# Design review: a minibinder for RimI

The target was ribosomal protein S18 acetylase RimI from Algoriphagus.

Target sequence: MLGTEIDFAKSTDLEQIESLFLEIIESIPYYNDLAKENEIKRYKKVELEFKLAEDPFSIISAKQDGKVIGFCFSRFDDFTIWLEWFGISPNHQRQGIAKLLLEKLDFSAEARKCHKIWCDTRTENKRSSDVLEKNGFSKIVEIKNHWYGQDFFLWQKFISK

Starting binder: NNIFEYYDDEIFYDYLEYTIEAFGEHKNSSDKFQKILVKQIKRLAETKETRERVLKMLDELLESDDVSDEFKEAVRSYKKLFLKVVEEQN

Predicted structure:
């Protein structure tokens, strides 16, 4: 039985996380070139190192047999958690890994007394929208012609007490 | 305004352990990295209660048989920096 290990990322995970991020974003058809270029710069290994230094809970990894197969990037902001990104290896889809990552994020948010997690998705990203709805997020609004000139949904999930 | 007052001991211990690991990886790194770590240490050192929690947990890590000697060196380096920041704030 293949076990999936969910944990807060360590510095030694960051090279694999960057490589998986690059694999995923290069394959996404609804990212325009500007968005792709800027996201790749934002999540280079050195930037992930700074991100961990600022908040050791800001990166969650999913591993099978020591190999990173998923990740979640987040940011603490005034007792809310902004869910920046989550990604699953193309070869490990439909195994409930996104749910496991989001459950770890829920745990982190609750432990830090955050009242909600929130994020956005491109309106074309139906897979992520489905995952968010199944994991307790509610759509707030559609924002047209937003970042990179693309349309986004804004989502939130309240953390129960 | 000190977010660490809201952390229970388990989450606070995890925070310190992960932060120290990151610090040890980059102890001779860029000025930006050092400024980030000093900023976080200043927040930890802001109240007497939080300072005492930090020092107690660092000493527990140094006395533990469950952590590597390499990690203990990172803990010692972190403790030295922590105490320096505490002295500079007084």
């Amino acid at each position: 039985m293949l076990g999936t290990e969910i944990d807060f990322a360590k510095s030694t995970d960051l090279e694999q996380i960057e490589s998986l991020f690059l694999e995923i974003i290069e394959s996404i058809p609804y990212y325009n070139d500007l968005a792709k270029e800027n996201e790749i710069k934002r999540y280079k290994k050195v930037e992930l190192e700074f991100k961990l230094a600022e908040d050791p809970f800001s990166i969650i990894s999913a591993k099978q047999d020591g190999k990173v197969i998923g990740f979640c990037f987040s940011r603490f902001d005034d007792f809310t958690i902004w869910l920046e990104w989550f990604g699953i290896s193309p070869n490990h889809q439909r195994q409930g890994i996104a749910k496991l990552l989001l459950e770890k994020l829920d745990f982190s948010a609750e432990a830090r007394k955050c009242h909600k997690i929130w994020c956005d998705t491109r309106t074309e990203n139906k897979r992520s929208s489905d995952v968010l709805e199944k994991n307790g997020f509610s759509k707030i609004v559609e924002i047209k012609n937003h970042w990179y000139g693309q349309d986004f949904f804004l989502w939130q999930k309240f953390i129960s007490k | 305004n000190n977010i660490f007052e809201y952390y229970d001991d388990e989450i606070f211990y995890d925070y310190l352990e992960y932060t120290i690991e990151a610090f040890g990886e980059h102890k001779n790194s860029s000025d930006k990295f050092q400024k980030i770590l000093v900023k976080q240490i200043k927040r930890l050192a802001e109240t007497k209660e939080t300072r005492e929690r930090v020092l107690k947990m660092l000493d527990e890590l140094l006395e533990s048989d469950d952590v590597s000697d390499e990690f203990k060196e990172a803990v010692r380096s972190y403790k030295k920096l922590f105490l320096k920041v505490v002295e500079e704030q007084n």

All structures and binding outcomes here were computed, and none was measured.

## 1. p.Phe33Leu

Binder Phe33, in helix 2, lay against Glu49, Phe50 and Ala53 on a target helix. Changing it to leucine was predicted to strengthen binding, and this variant became the parent.

Leu33 kept only the Phe50 contact. Elsewhere, binder Asp8 gained a backbone hydrogen bond with target Ala111, and binder Tyr18 shifted from target Phe8 and Phe57 to Leu52. The smaller hydrophobic side chain may have let the binder settle more comfortably.

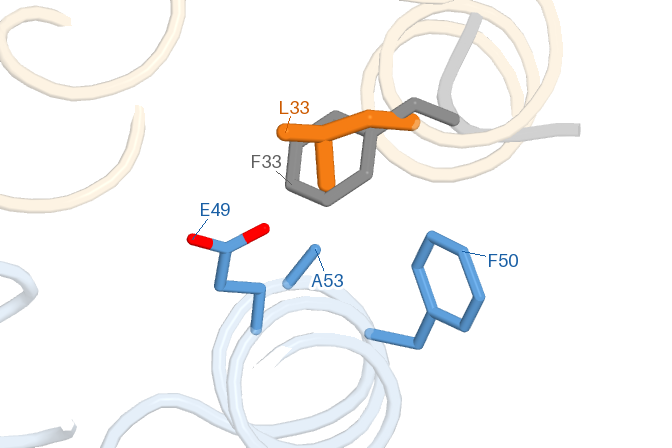
Close-up of p.Phe33Leu near target Glu49, Phe50 and Ala53, with the old side chain in gray, the new one in orange and target residues in blue. In every panel, a dashed line is a polar contact in that particular model; the description keeps to bonds found in a majority of the models.

## 2. p.Leu33Phe + p.Gln40His

In the parent's helix 2, Leu33 touched target Phe50 and Gln40 hydrogen-bonded to target Glu54. The pair of mutations was computed to be strongly unfavorable and was discarded.

The variant could not be placed on the target with confidence. It differed from the starting design only by His40, so suspicion fell there: a rigid ring may have failed to reproduce glutamine's reach.

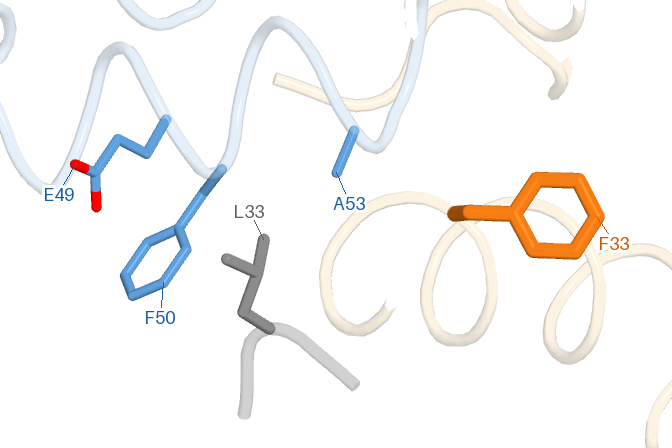
Close-up of p.Leu33Phe near target Glu49, Phe50 and Ala53, with the variant laid onto the earlier design's pose.

## 3. p.Ile36His

Binder Ile36, also in helix 2, nestled against target Phe50, Ala53 and Glu54. Histidine here was predicted to weaken binding severely, so the parent stood.

No reliable pose emerged. A flat, polar ring was probably a poor substitute for a branched hydrocarbon on this largely nonpolar patch.

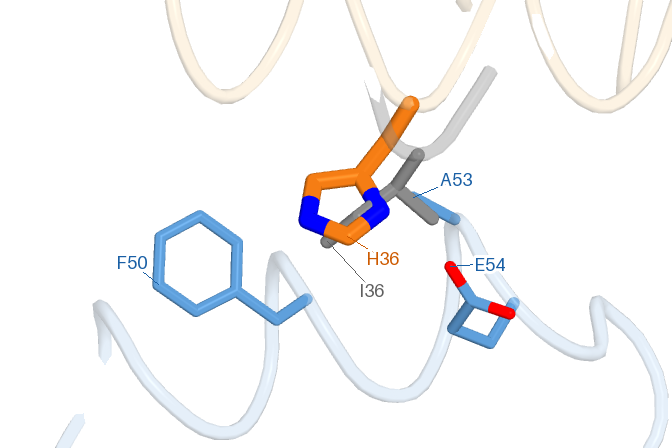
Close-up of p.Ile36His with target Phe50, Ala53 and Glu54.

## 4. p.Thr19Ser + p.Ala22Ile

Neither Thr19 nor Ala22, in binder helix 1, had a persistent target contact. Together, the mutations were predicted to strengthen binding, and both were carried forward.

Ile22 reached target Leu52, Ala53 and Pro56, while Ser19 only grazed Pro56. Binder Glu21 formed a salt bridge with target Lys10, Tyr18 returned from Leu52 to Phe8 and Phe57, and the Asp8 backbone bond disappeared. Isoleucine filling an unused hydrophobic space was a plausible explanation, although neither mutation was tried alone.

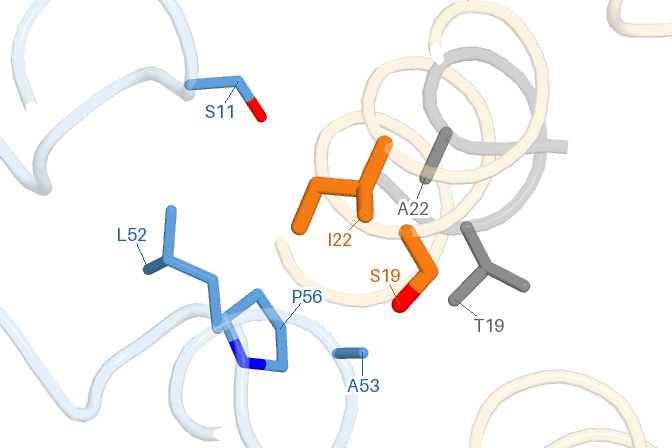
Close-up of p.Thr19Ser + p.Ala22Ile with target Ser11, Leu52, Ala53 and Pro56.

## 5. p.His26Leu

His26, in binder helix 1, rested on target Glu49. Leucine was computed to be favorable and joined the parent.

Leu26 touched both Glu49 and Ser11 of the target, and binder Leu33 regained contact with Glu49. Polar residues also present carbon surfaces, and leucine may have fitted between these better than histidine had.

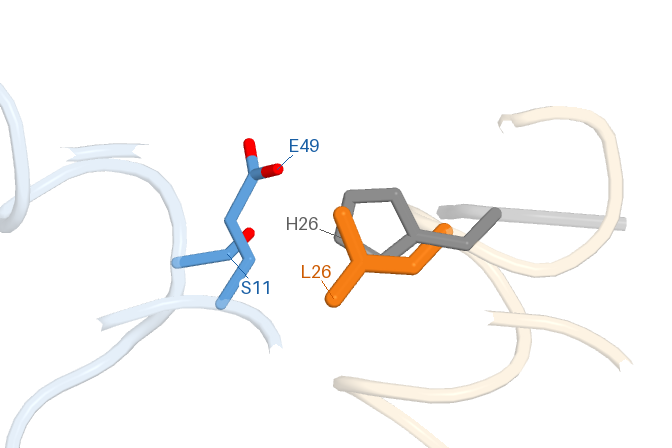
Close-up of p.His26Leu with target Ser11 and Glu49.

## 6. p.Ile36Leu

Binder Ile36 still spanned target Phe50, Ala53 and Glu54. Its isomer leucine was predicted to weaken binding and was not kept.

Leu36 held Phe50 and Glu54 but lost Ala53. Taken with the histidine result, this suggested that the site needed isoleucine's shape as well as its hydrophobicity, with the branch close to the backbone.

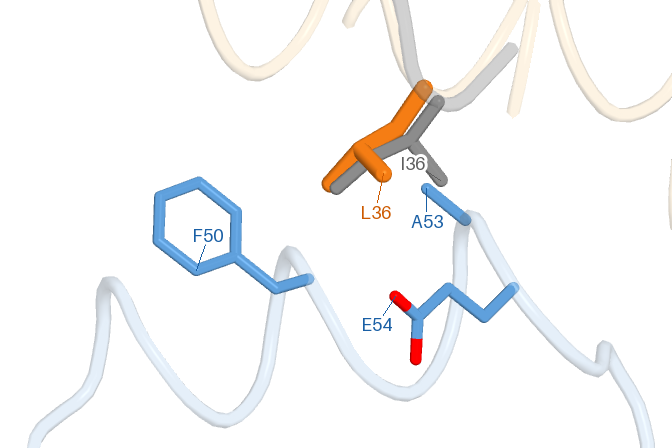
Close-up of p.Ile36Leu with target Phe50, Ala53 and Glu54.

## 7. p.Tyr15Trp

Tyr15, in binder helix 1, leaned on Pro56 and Phe57 in a target loop. The swap to tryptophan was computed to be unfavorable, leaving the parent unchanged.

Trp15 touched the same residues, so the contacts did not explain the result. The larger ring may simply have fitted the loop less well.

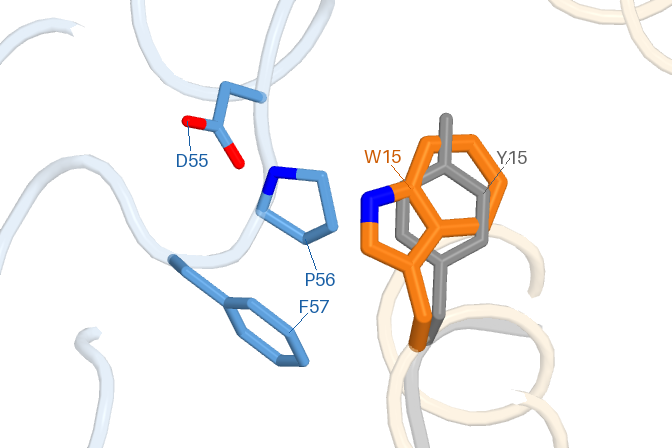
Close-up of p.Tyr15Trp with target Asp55, Pro56 and Phe57.

## 8. p.Ile11Val + p.Tyr18Asp

In binder helix 1, Ile11 touched target Phe57, Phe107 and Ala111, while Tyr18 covered Phe8, Pro56 and Phe57. The combination was predicted to weaken binding and was dropped.

Val11 retained only Ala111, and Asp18 only Pro56. Replacing a broad ring with a short, charged group beside target phenylalanines looked costly, but this trial could not apportion the loss.

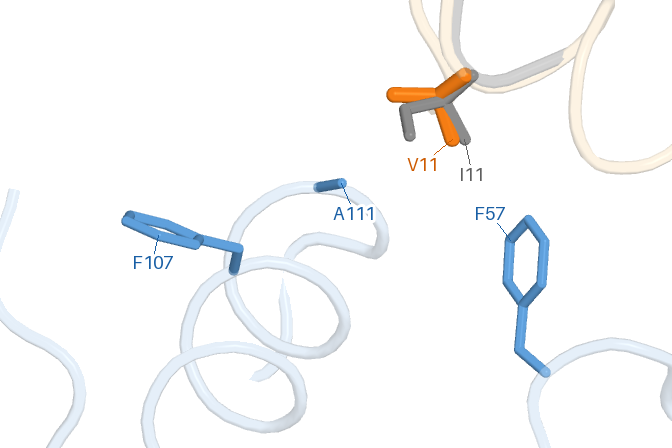
Close-up of p.Ile11Val with target Phe57, Phe107 and Ala111.

## 9. p.Lys32Ile

Lys32, in binder helix 2, lay alongside target Phe50. Isoleucine left predicted binding essentially unchanged, and lysine was retained.

Ile32 made the same contact. Lysine's hydrocarbon stem probably already supplied the nonpolar surface that Phe50 could use.

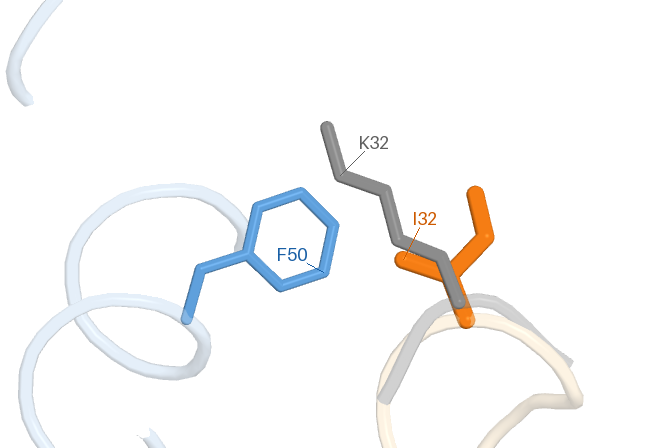
Close-up of p.Lys32Ile with target Phe50.

## 10. p.Ile11Gln

Binder Ile11 sat against the hydrophobic cluster of target Phe57, Phe107 and Ala111. Glutamine was computed to be highly unfavorable and was rejected.

Gln11 touched only Ala111, and binder Glu21 lost its packing against target Lys10. Valine had given up the same phenylalanines in a less damaging trial, so the larger penalty may have come from placing a polar amide in nonpolar surroundings.

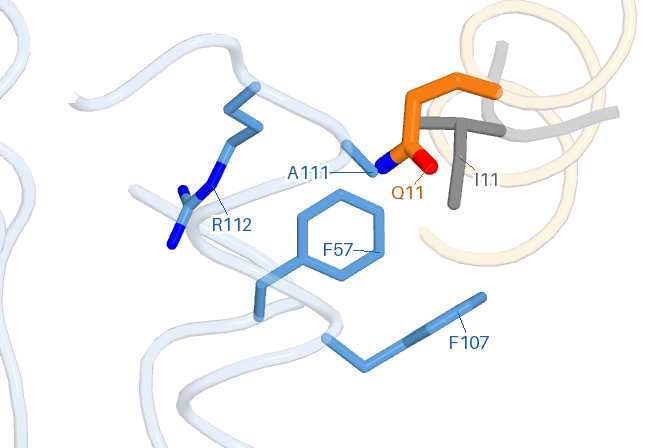
Close-up of p.Ile11Gln with target Phe57, Phe107, Ala111 and Arg112.

## 11. p.Tyr15Trp + p.Ile22Ala

The parent's Tyr15 contacted target Pro56 and Phe57, and its Ile22 contacted Leu52 and Pro56. These mutations were jointly predicted to weaken binding, and neither was adopted.

Trp15 kept tyrosine's partners, but Ala22 no longer reached the target consistently. Binder Glu21 lost its salt bridge to Lys10 and Glu25 its hydrogen bond to Ser11, although Gln40 gained a bond to the target's Glu54 backbone. Shortening residue 22 may have loosened this end of helix 1, but tryptophan alone had already been computed to be unfavorable.

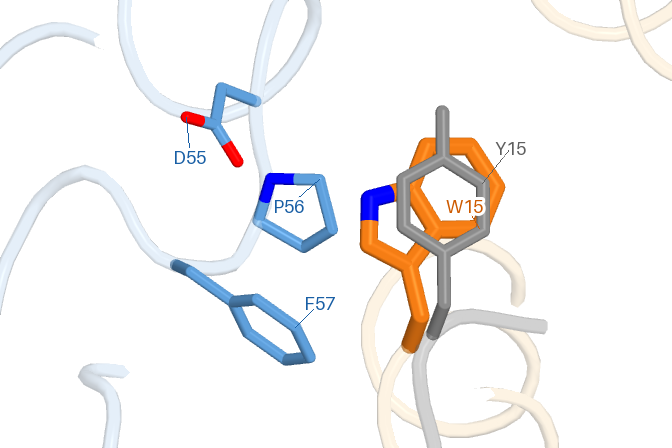
Close-up of p.Tyr15Trp with target Asp55, Pro56 and Phe57.

## 12. p.Tyr7Gln + p.Glu21Arg

Tyr7, in the binder's N-terminal loop, rested on target Arg112, and Glu21 in helix 1 paired with target Lys10. The double mutation was computed to be unfavorable, so the parent remained.

Gln7 still touched Arg112, whereas Arg21 found no lasting partner. Binder Tyr18 gained a hydrogen bond to target Asp7, but binder Ile11 lost Phe57 and Leu26 lost Glu49. Reversing the charge opposite a lysine was the likelier cause, though it was not isolated.

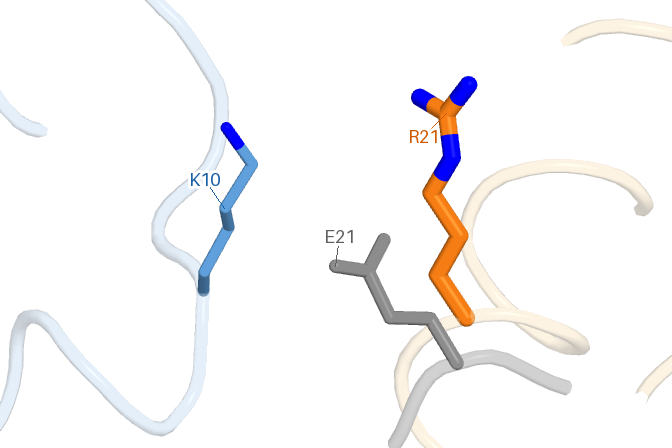
Close-up of p.Glu21Arg with target Lys10.

## 13. p.Ile11Val + p.Leu37Phe

Binder Ile11 touched target Phe57, Phe107 and Ala111, and Leu37 in helix 2 touched target Ala53. This pairing was predicted to strengthen binding and became the new parent.

Val11 again kept only Ala111, and Phe37 stayed on Ala53, so the contacts did not account for the gain. The ring may have covered Ala53 more fully, but neither mutation could be credited alone. Valine was evidently acceptable here, which pointed toward Asp18 as the problem in trial 8.

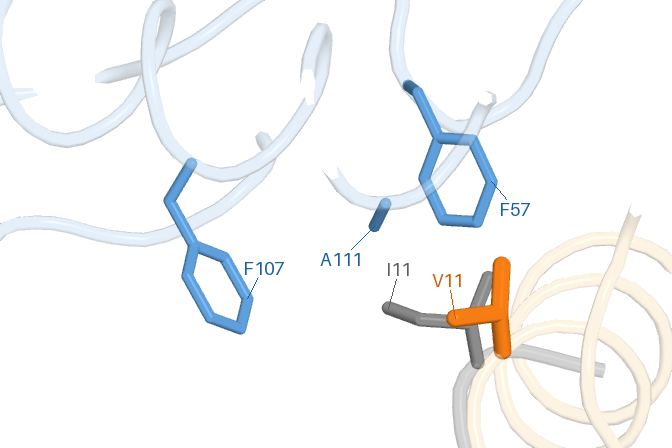
Close-up of p.Ile11Val with target Phe57, Phe107 and Ala111.

## 14. p.Tyr15Trp

In the updated parent, binder Tyr15 still lay on target Pro56 and Phe57. Tryptophan was again predicted to weaken binding and was set aside.

Trp15 preserved those contacts, but binder Tyr6 lost target Lys113 and binder Asp14 lost Phe57. The extra bulk may have nudged its neighbors away from the target.

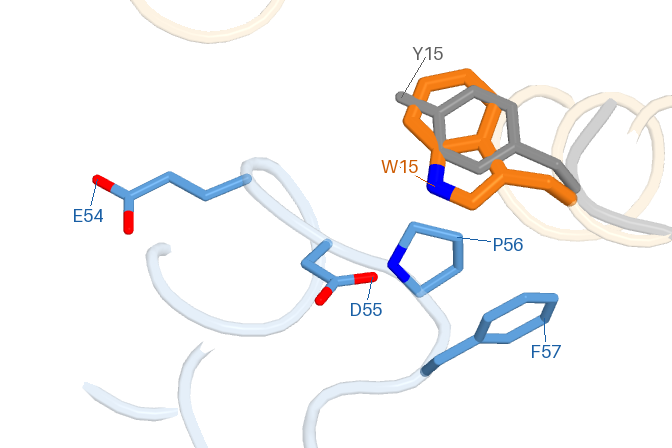
Close-up of p.Tyr15Trp with target Glu54, Asp55, Pro56 and Phe57.

## 15. p.Tyr15Trp + p.Thr50Val

Binder Tyr15 met target Pro56 and Phe57, while binder Thr50, in helix 3, had no regular target contact. Changing both was computed to be unfavorable, and the parent was kept.

Val50 stayed off the interface. Trp15 held its packing and added a hydrogen bond to target Asp55, and binder Asp8 formed a salt bridge with Lys113. However, binder Tyr6 lost Lys113, Asp14 lost Phe57 and Leu33 lost Glu49. The new polar bonds apparently did not offset the poorer packing.

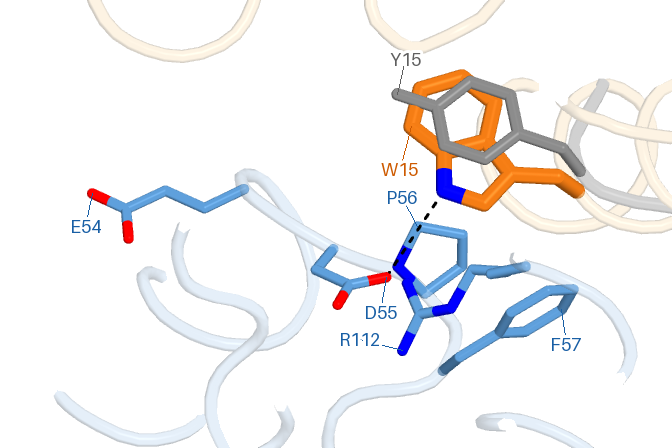
Close-up of p.Tyr15Trp with target Glu54, Asp55, Pro56, Phe57 and Arg112.

## The resulting design

The best design came from trial 13 and carried p.Ile11Val + p.Thr19Ser + p.Ala22Ile + p.His26Leu + p.Phe33Leu + p.Leu37Phe. It was predicted to bind far more strongly than the starting design, with a confidently modelled interface.

Final binder: NNIFEYYDDEVFYDYLEYSIEIFGELKNSSDKLQKIFVKQIKRLAETKETRERVLKMLDELLESDDVSDEFKEAVRSYKKLFLKVVEEQN

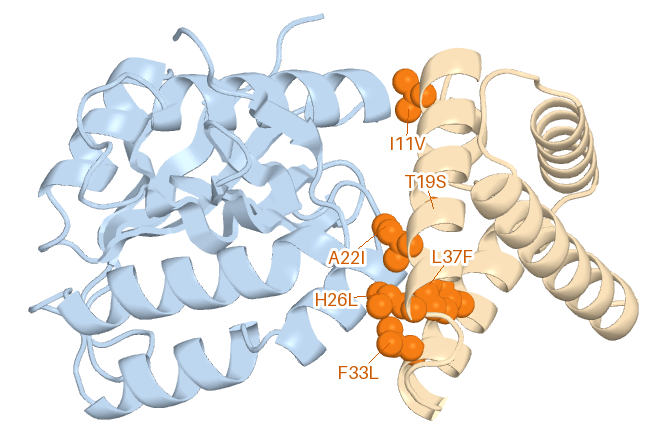
The whole final complex, with the target in pale blue, the binder in pale orange and the side chains that differ from the start as orange spheres.

## What this target wants

The predictions favored well-fitted hydrophobic side chains along the target's Glu49 to Phe57 stretch. In binder helix 2, that meant isoleucine at 36 and leucine at 33, with phenylalanine at 37 supported only alongside Val11. Position 32 accepted lysine or isoleucine, and glutamine remained the safer choice at 40.

In helix 1, the models favored tyrosines at 15 and 18 over target Pro56 and Phe57, isoleucine at 22 against Leu52 and Pro56, and leucine at 26 between Ser11 and Glu49. Position 11 suited a branched nonpolar residue facing Ala111. Binder Glu21 and Glu25 supplied polar links to target Lys10 and Ser11. In the binder's loop, Ile3, Tyr6 and Tyr7 covered target Phe76, Phe79, Arg112 and Lys113, but their contribution was never isolated.

The predictions argued most strongly against glutamine at binder position 11 and histidine at 36 or 40, and also against leucine at 36 and tryptophan at 15. Aspartate at 18, arginine at 21 and alanine at 22 were disfavored too, though only in combination with other mutations.